Researcher: A phenylalanine on a helix of the target, the bacterial ribonuclease P protein component, offers its ring to a minibinder.

The target sequence is: MGDQSPDVDQADHHFRDAYRLRKTDEYSSVFAFKRAIKGRYLIVHFRPNGGDTARLGVVVAKKLARRAVERNRIKRVVREGFRLQRGTLPALDMIVRLHRPLKDATRTSVHEDLSGLLRRLPG

The starting binder is: GEEEAARRARRFLRYLLRKIREAKARGDEEAARALRSLFIIHKVLLGDYVDEDFDEEEEEEPPEGVNVDKFISRNLDFDPDEDFDEVYREVLQ

Co-folded model of the target and the binder:
């Protein structure tokens, strides 16, 4: 029962490929489960994954953020918030998506929205 | 306006349904599965334009004037460092 120190695997809280949803069927599987919670700017869709860790996909529609640099910035904020909290999250596949334009929203307000949603996840 | 966007969204979703039926008719189950995944994703992402009574069993009208690549690029932006875009293009060709 030698437990690896959590700081070996989670000390830097990097967003690893193992924690990302990448394939079309992974995204559609989460959406087809039809469970979601809605925040001020973000929606989190989720489904249990039967594993031992949370995984994340991020979607930012062009109609809500026209510039690619802004979409990538939003994705980075979401990925960072997930990465920092991953160790405490239930074993869910989740997709975080924007549902409202972020015209005057700050990085802090998006981060706060995400944090609130992650605390509301079941499990 | 928004009514035109809603018509384009419904037309695109029906286009995907038609492509799924065509793939099934030719026995291409892999293409049918990929197209169904795209349909599910887009039904969620276009939900503001597609009401609750969107009937998936309705007869399909051919999508007229739909620039599929431009419509997709306007409404969906996935992480580009994956094979996701290539699967996308394969099933829509």
């Amino acid at each position: 029962m030698g437990d690896q120190s959590p700081d070996v695997d989670q000390a830097d809280h990097h967003f690893r490929d193992a924690y990302r949803l990448r394939k079309t069927d992974e995204y559609s599987s989460v959406f087809a489960f039809k469970r979601a919670i809605k925040g001020r700017y973000l929606i989190v869709h989720f489904r249990p994954n039967g594993g031992d860790t949370a995984r994340l996909g991020v979607v930012v529609a062009k109609k809500l953020a026209r510039r690619a640099v802004e979409r990538n910035r939003i994705k980075r904020v979401v990925r960072e918030g997930f990465r920092l909290q991953r160790g405490t999250l239930p074993a869910l596949d989740m997709i975080v998506r924007l549902h409202r334009p972020l015209k005057d929203a700050t990085r802090t307000s998006v981060h706060e929205d995400l944090s609130g949603l992650l605390r509301r996840l079941p499990g | 306006g928004e009514e035109e966007a809603a018509r384009r969204a419904r037309r695109f979703l029906r286009y995907l349904l038609r492509k799924i039926r065509e793939a099934k008719a030719r026995g291409d189950e892999e293409a049918a599965r990929a197209l169904r995944s795209l349909f599910i994703i887009h039904k969620v992402l276009l939900g503001d334009y597609v009401d609750e009574d969107f009937d998936e069993e309705e007869e399909e009208e051919p999508p007229e004037g739909v620039n599929v690549d431009k419509f997709i690029s306007r409404n969906l932006d996935f992480d580009p460092d994956e094979d996701f875009d290539e699967v996308y293009r394969e099933v829509l060709q």

How do they meet?

Modeller: All structures here are computed, so every effect on binding is a prediction rather than a measurement. The binder's second helix lies across target T24, Y27, S28 and that phenylalanine, F31.

Researcher: The first mutant combines I41Y and Y49Q. Binder I41 rests against target T24, Y27, S28 and F31, and Y49 against K63. Should it bind worse than the starting design?

Modeller: Yes, it is predicted to bind worse. No reliable pose emerges. Tyrosine may be too bulky for I41's niche, though both replacements could contribute.

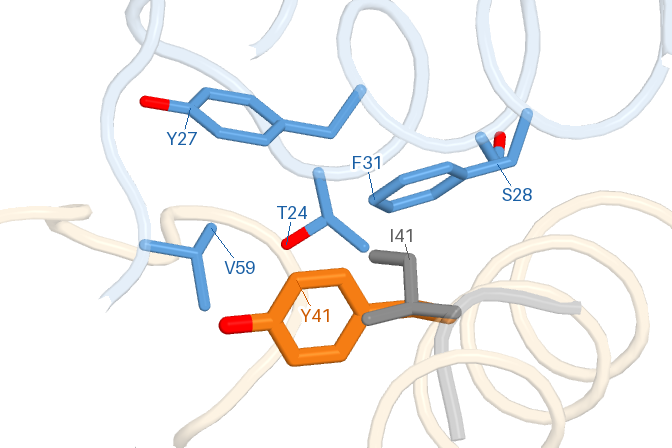
Binder I41Y near target T24, Y27, S28 and F31, with the old side chain gray, the new one orange and target residues blue. In every panel, a dashed line is a polar contact in that particular model; the text goes by what most predictions agree on, which may be fewer bonds.

Researcher: Are Y49K, R74I and V87I likely to strengthen binding? Of these binder residues, only Y49 has a steady partner, target K63.

Modeller: No, they are predicted to be neutral. K49 loses that contact, I74 grazes target K62, and I87 makes no lasting contact. The ring at 49 seems dispensable, which casts suspicion on I41Y earlier.

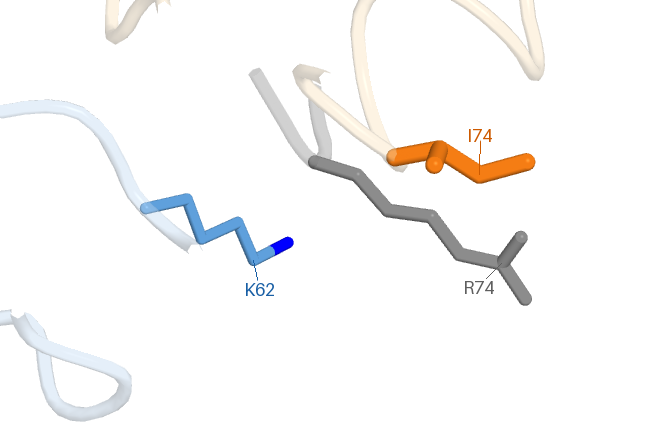
R74I beside target K62.

Researcher: Explain what N75A, F78A and D81Y do. Binder N75 has no regular partner, F78 leans on target Y27, and D81 forms a salt bridge with R20.

Modeller: They impair predicted binding, leaving the placement uncertain. Losing both an aromatic contact and a charge pair may be responsible.

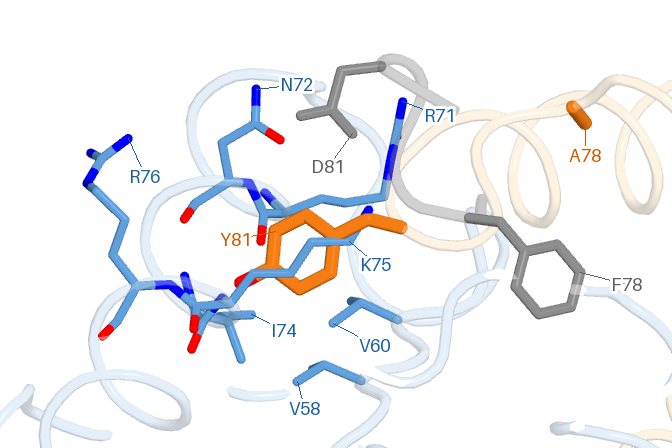
D81Y and F78A overlaid on the earlier pose, near target V58, V60, R71 and K75.

Researcher: Do S37N and I72F raise, lower or preserve binding? Binder S37 touches target T24 and hydrogen-bonds to S28, while I72 has no stable contact.

Modeller: They preserve it in the prediction. N37 hydrogen-bonds to target D25 and S28, so an amide seems to suit this polar spot. F72 finds no partner, and the starting design remains the current lead.

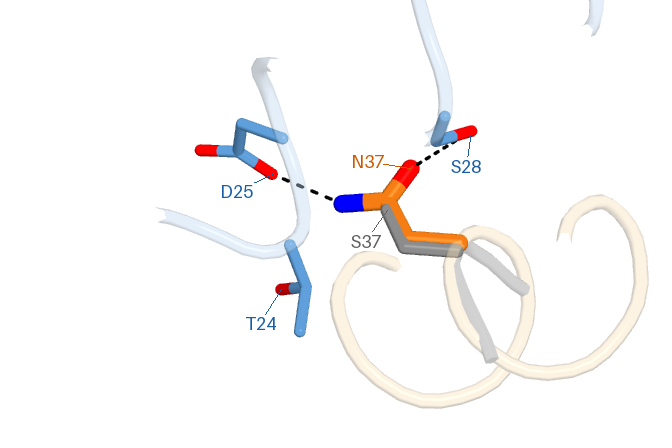
S37N with target T24, D25 and S28.

Researcher: Binder V44 sits against target F31, and L45 against V59. Would V44I with L45M bind worse than the current lead?

Modeller: Yes, worse is the prediction, with no dependable pose. Both replacements stay hydrophobic, so shape may matter here as well as greasiness.

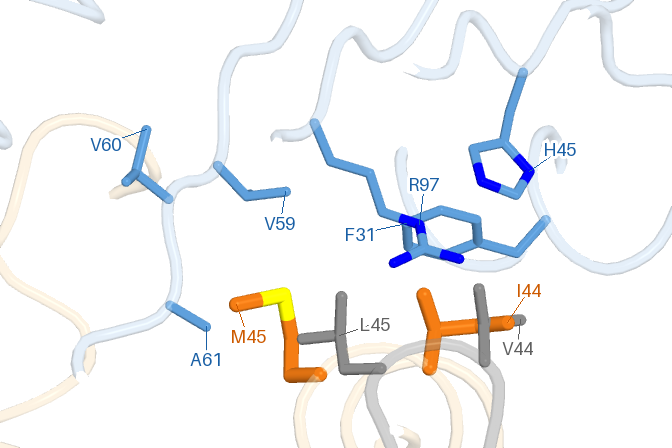
V44I and L45M near target F31, H45, V59 and R97.

Researcher: Is S37F with F84L likely to help? Both original binder residues touch target T24, and S37 also bonds to S28.

Modeller: No, it probably weakens binding, and the model cannot place it securely. F37 cannot supply the side-chain hydrogen bond, and L84 offers less surface; either could matter.

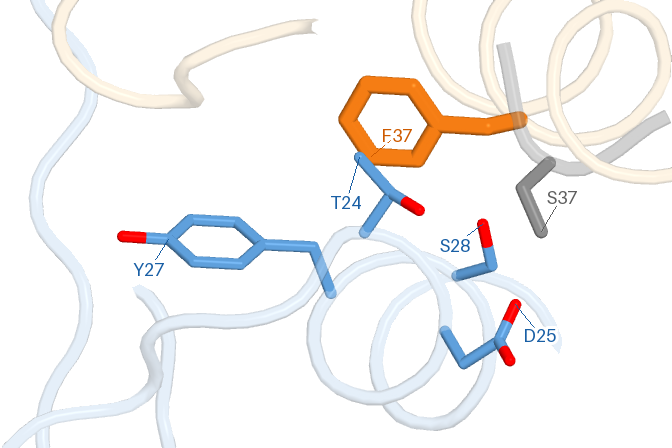
S37F near target T24, D25, Y27 and S28.

Researcher: What does S37N do alongside L76Y? Binder S37 has those same contacts, and L76 only brushes target K62.

Modeller: The pair enhances predicted binding and becomes the current lead. N37 keeps the S28 hydrogen bond, and Y76 settles against target V59 and A61. The pose shifts: binder N75 and D77 make backbone hydrogen bonds with target K62 and V60, and Y49 bonds to K63. Since S37N appeared in a neutral mutant, Y76 plausibly helps by seating the binder along the target's strand, though it is never tested alone.

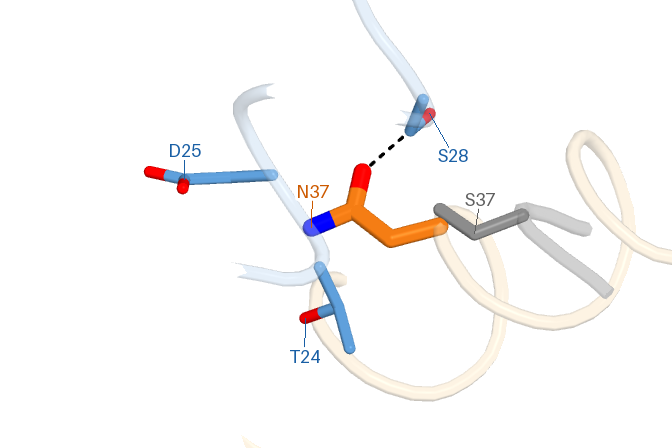
S37N beside target T24, D25 and S28.

Researcher: Indicate how F78H and F84T affect binding. Binder F78 now contacts target Y27, V59 and, by a backbone hydrogen bond, K75. F84 covers T24 and Y27.

Modeller: They lower predicted binding, and no clear pose results. Two more polar side chains probably cover the surface around Y27 less well.

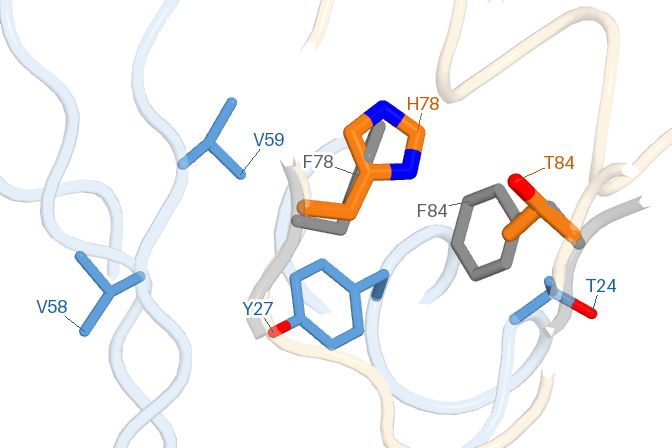
F78H and F84T near target T24, Y27, V58 and V59.

Researcher: Should V44Q with D77N bind worse than the current lead? Binder V44 touches target F31, while D77 bonds to V60's backbone and forms salt bridges with R71 and K75.

Modeller: Yes, it is expected to. Q44 touches F31 and H45, but N77 has no steady contact. The pose moves, bringing binder F78 onto target T24 and breaking the backbone bonds to K62 and Y76's contact with V59. Losing the negative charge may unmoor the strand, although Q44 could contribute.

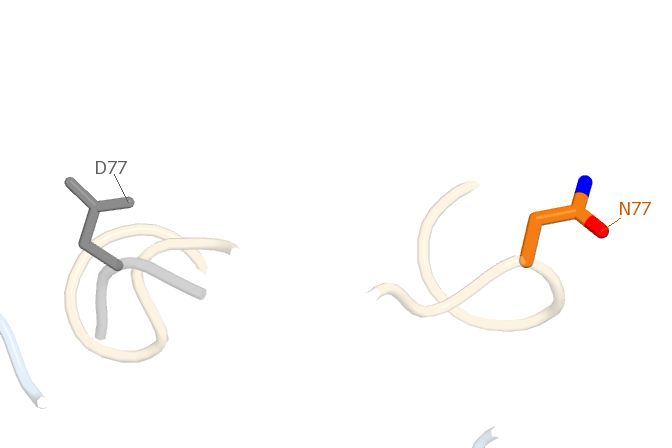
D77N, with the old binder overlaid on the new pose and no target residue near enough to draw.

Researcher: Are I40M, V44A and L45F likely to strengthen binding? All the original binder residues touch target F31, with I40 also reaching A32 and L45 reaching V59.

Modeller: No, predicted binding is far weaker, without a trustworthy pose. Reshaping so much around F31 probably spoils the fit.

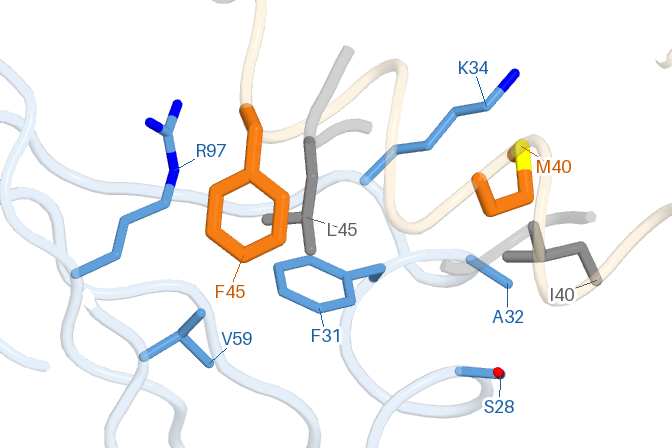
L45F and I40M near target S28, F31, A32 and V59.

Researcher: Explain the effect of I40H with F84L. Binder I40 lies on target F31 and A32, and F84 on T24 and Y27.

Modeller: They impair modelled binding, and the pose is unresolved. Histidine may be too polar for that patch, but F84L clouds the attribution.

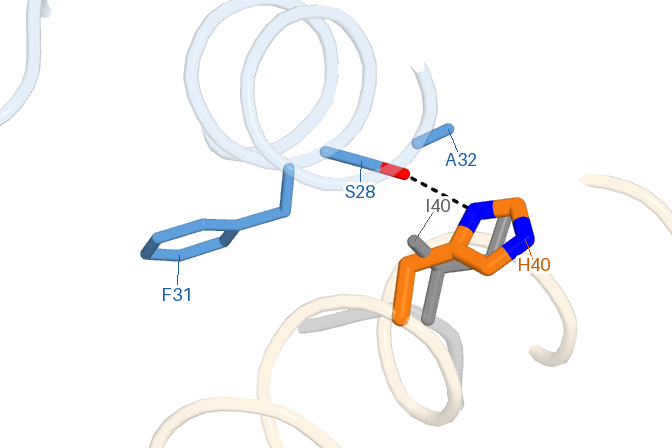
I40H near target S28, F31 and A32.

Researcher: Does I40H raise, lower or preserve binding when paired with V87T? Binder V87 just skims target T24.

Modeller: That pair lowers it in the prediction, again with no settled pose. The shared histidine is the likelier cause, as V87 has so little contact to lose.

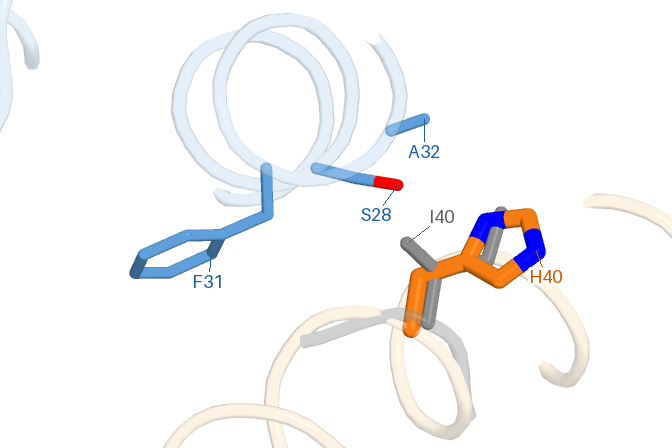
I40H beside target S28, F31 and A32.

Researcher: Would I41T, S73Q and F84L bind worse than the current lead? Binder I41 spans target T24, Y27, S28 and F31, S73 makes a backbone hydrogen bond to K62, and F84 touches T24 and Y27.

Modeller: Yes, far worse by prediction, with no convincing placement. Smaller, polar threonine may underfill I41's niche, though the other replacements could add to the loss.

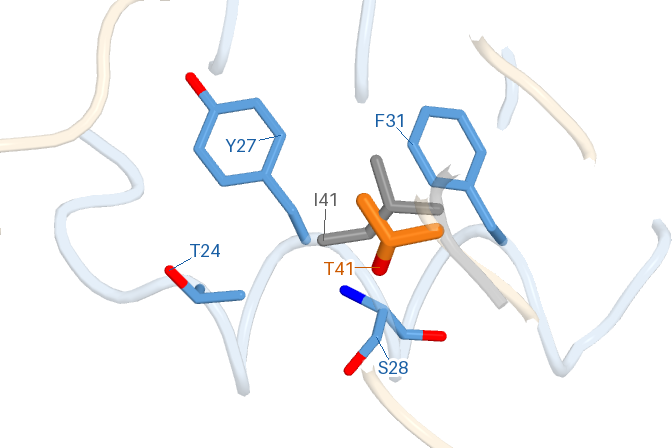
I41T among target T24, Y27, S28 and F31.

Researcher: Is L45D with D81E likely to improve binding? Binder L45 nestles against target F31 and V59, and D81 pairs with R20.

Modeller: No, binding is predicted to weaken greatly, and no firm pose appears. E81 keeps its charge, so the likelier problem is burying aspartate against hydrophobic residues.

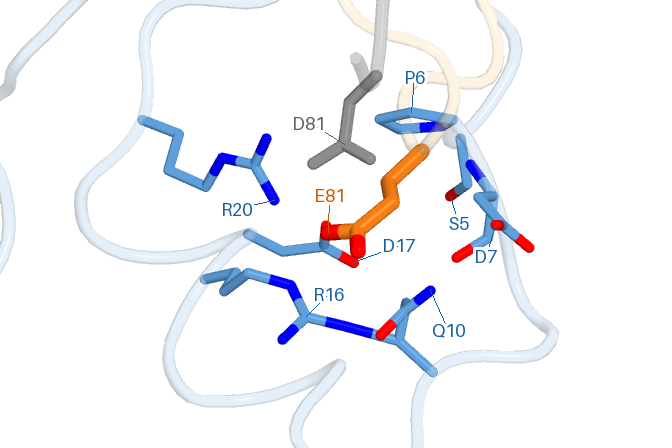
D81E overlaid on the earlier pose, near target R16, D17 and R20.

Researcher: What do Y76I and F78V do? Binder Y76 rests on target V59 and A61, while F78 touches Y27 and V59 and bonds to K75.

Modeller: They leave predicted binding about unchanged, but in a different pose. I76 makes a backbone hydrogen bond to target T24, and V78 bonds to R22's backbone and touches T24. The backbone bonds to target K62 and V60 vanish, and binder D85 and R89 approach K62. The new contacts may offset the losses. The current lead stays.

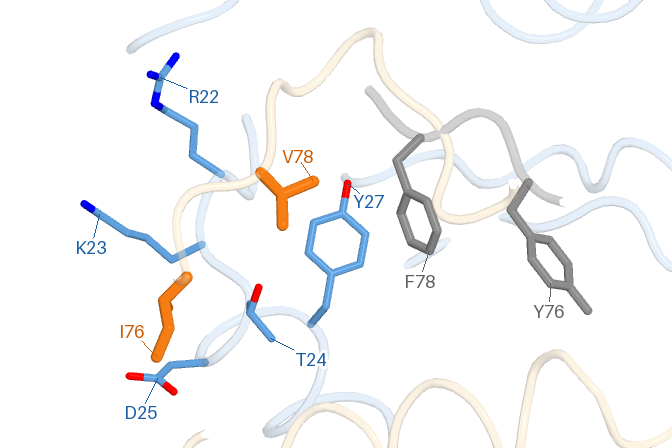
F78V and Y76I near target R22, T24 and Y27, with the old binder overlaid on the new pose.

Researcher: Do E64D, R74E and V87T raise, lower or preserve binding? Binder E64 has no steady contact, R74 grazes target K62, and V87 grazes T24.

Modeller: They raise predicted binding greatly, and this becomes the current lead. E74 still only grazes K62, while D64 and T87 have no lasting partners, so contacts do not explain the gain. A negative charge near this lysine-rich stretch may help, but no replacement is isolated.

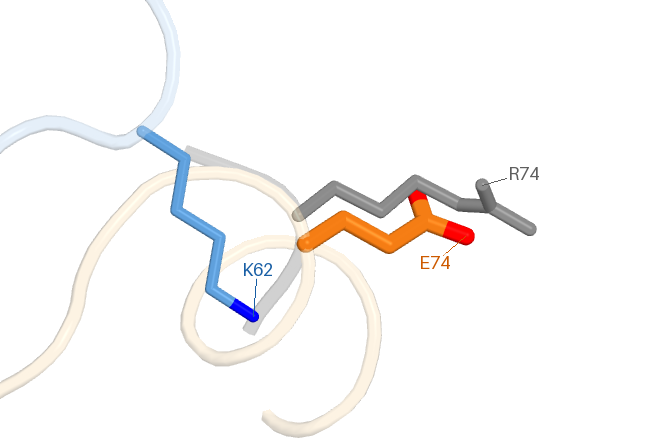
R74E beside target K62.

Researcher: Should N37D with P80G bind worse than the current lead? Binder N37 touches target T24, D25 and S28, hydrogen-bonding to S28, and P80 rests on R20.

Modeller: No, it is predicted to bind better, and both replacements are kept. D37 retains those contacts, and G80 only brushes R20. Binder L45 gains contact with target F31, while F78 loses its bond to K75. Glycine might let the loop relax, but the contacts give no clear explanation.

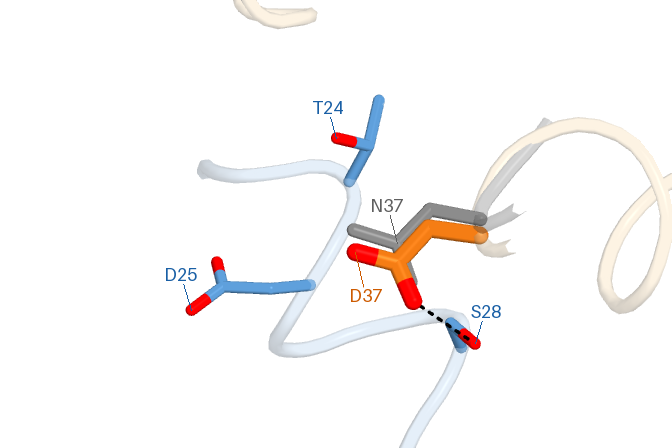
N37D with target T24, D25 and S28.

Researcher: Which design is best overall?

Modeller: That last mutant, carrying S37D, E64D, R74E, L76Y, P80G and V87T relative to the start. It is predicted to bind far better, with a confidently modelled interface.

Its sequence is: GEEEAARRARRFLRYLLRKIREAKARGDEEAARALRDLFIIHKVLLGDYVDEDFDEEEEEEPPDGVNVDKFISENYDFDGDEDFDETYREVLQ

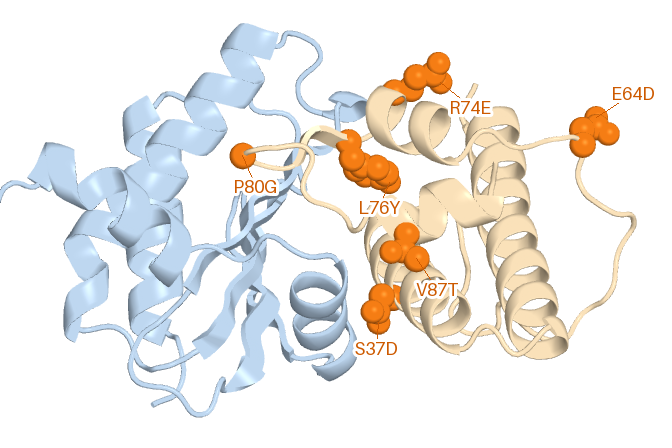
The final complex, with the target pale blue, the binder pale orange and side chains that differ from the start as orange spheres.

Researcher: What does this target want from a binder?

Modeller: The predictions favor closely fitting aliphatic side chains at binder I40, I41, V44 and L45, covering the helix around target F31 and reaching V59. Position 37 suits a small polar residue that hydrogen-bonds to target S28.

They also favor backbone bonds from binder N75, D77 and D79 to target K62, V60 and V58. In this pose, binder Y76 and F78 lay rings against target V59, and F84 covers T24. Acidic residues meet the basic surroundings: binder D48 pairs with target K63, D77 with R71 and K75, D79 with R79, and D83 with R20.

Since the replacements all come in groups, the cautions are inferences. The predictions argue against polar, charged or oversized side chains around target F31, a bulky ring at binder position 37, shrinking F84, and removing D77's charge.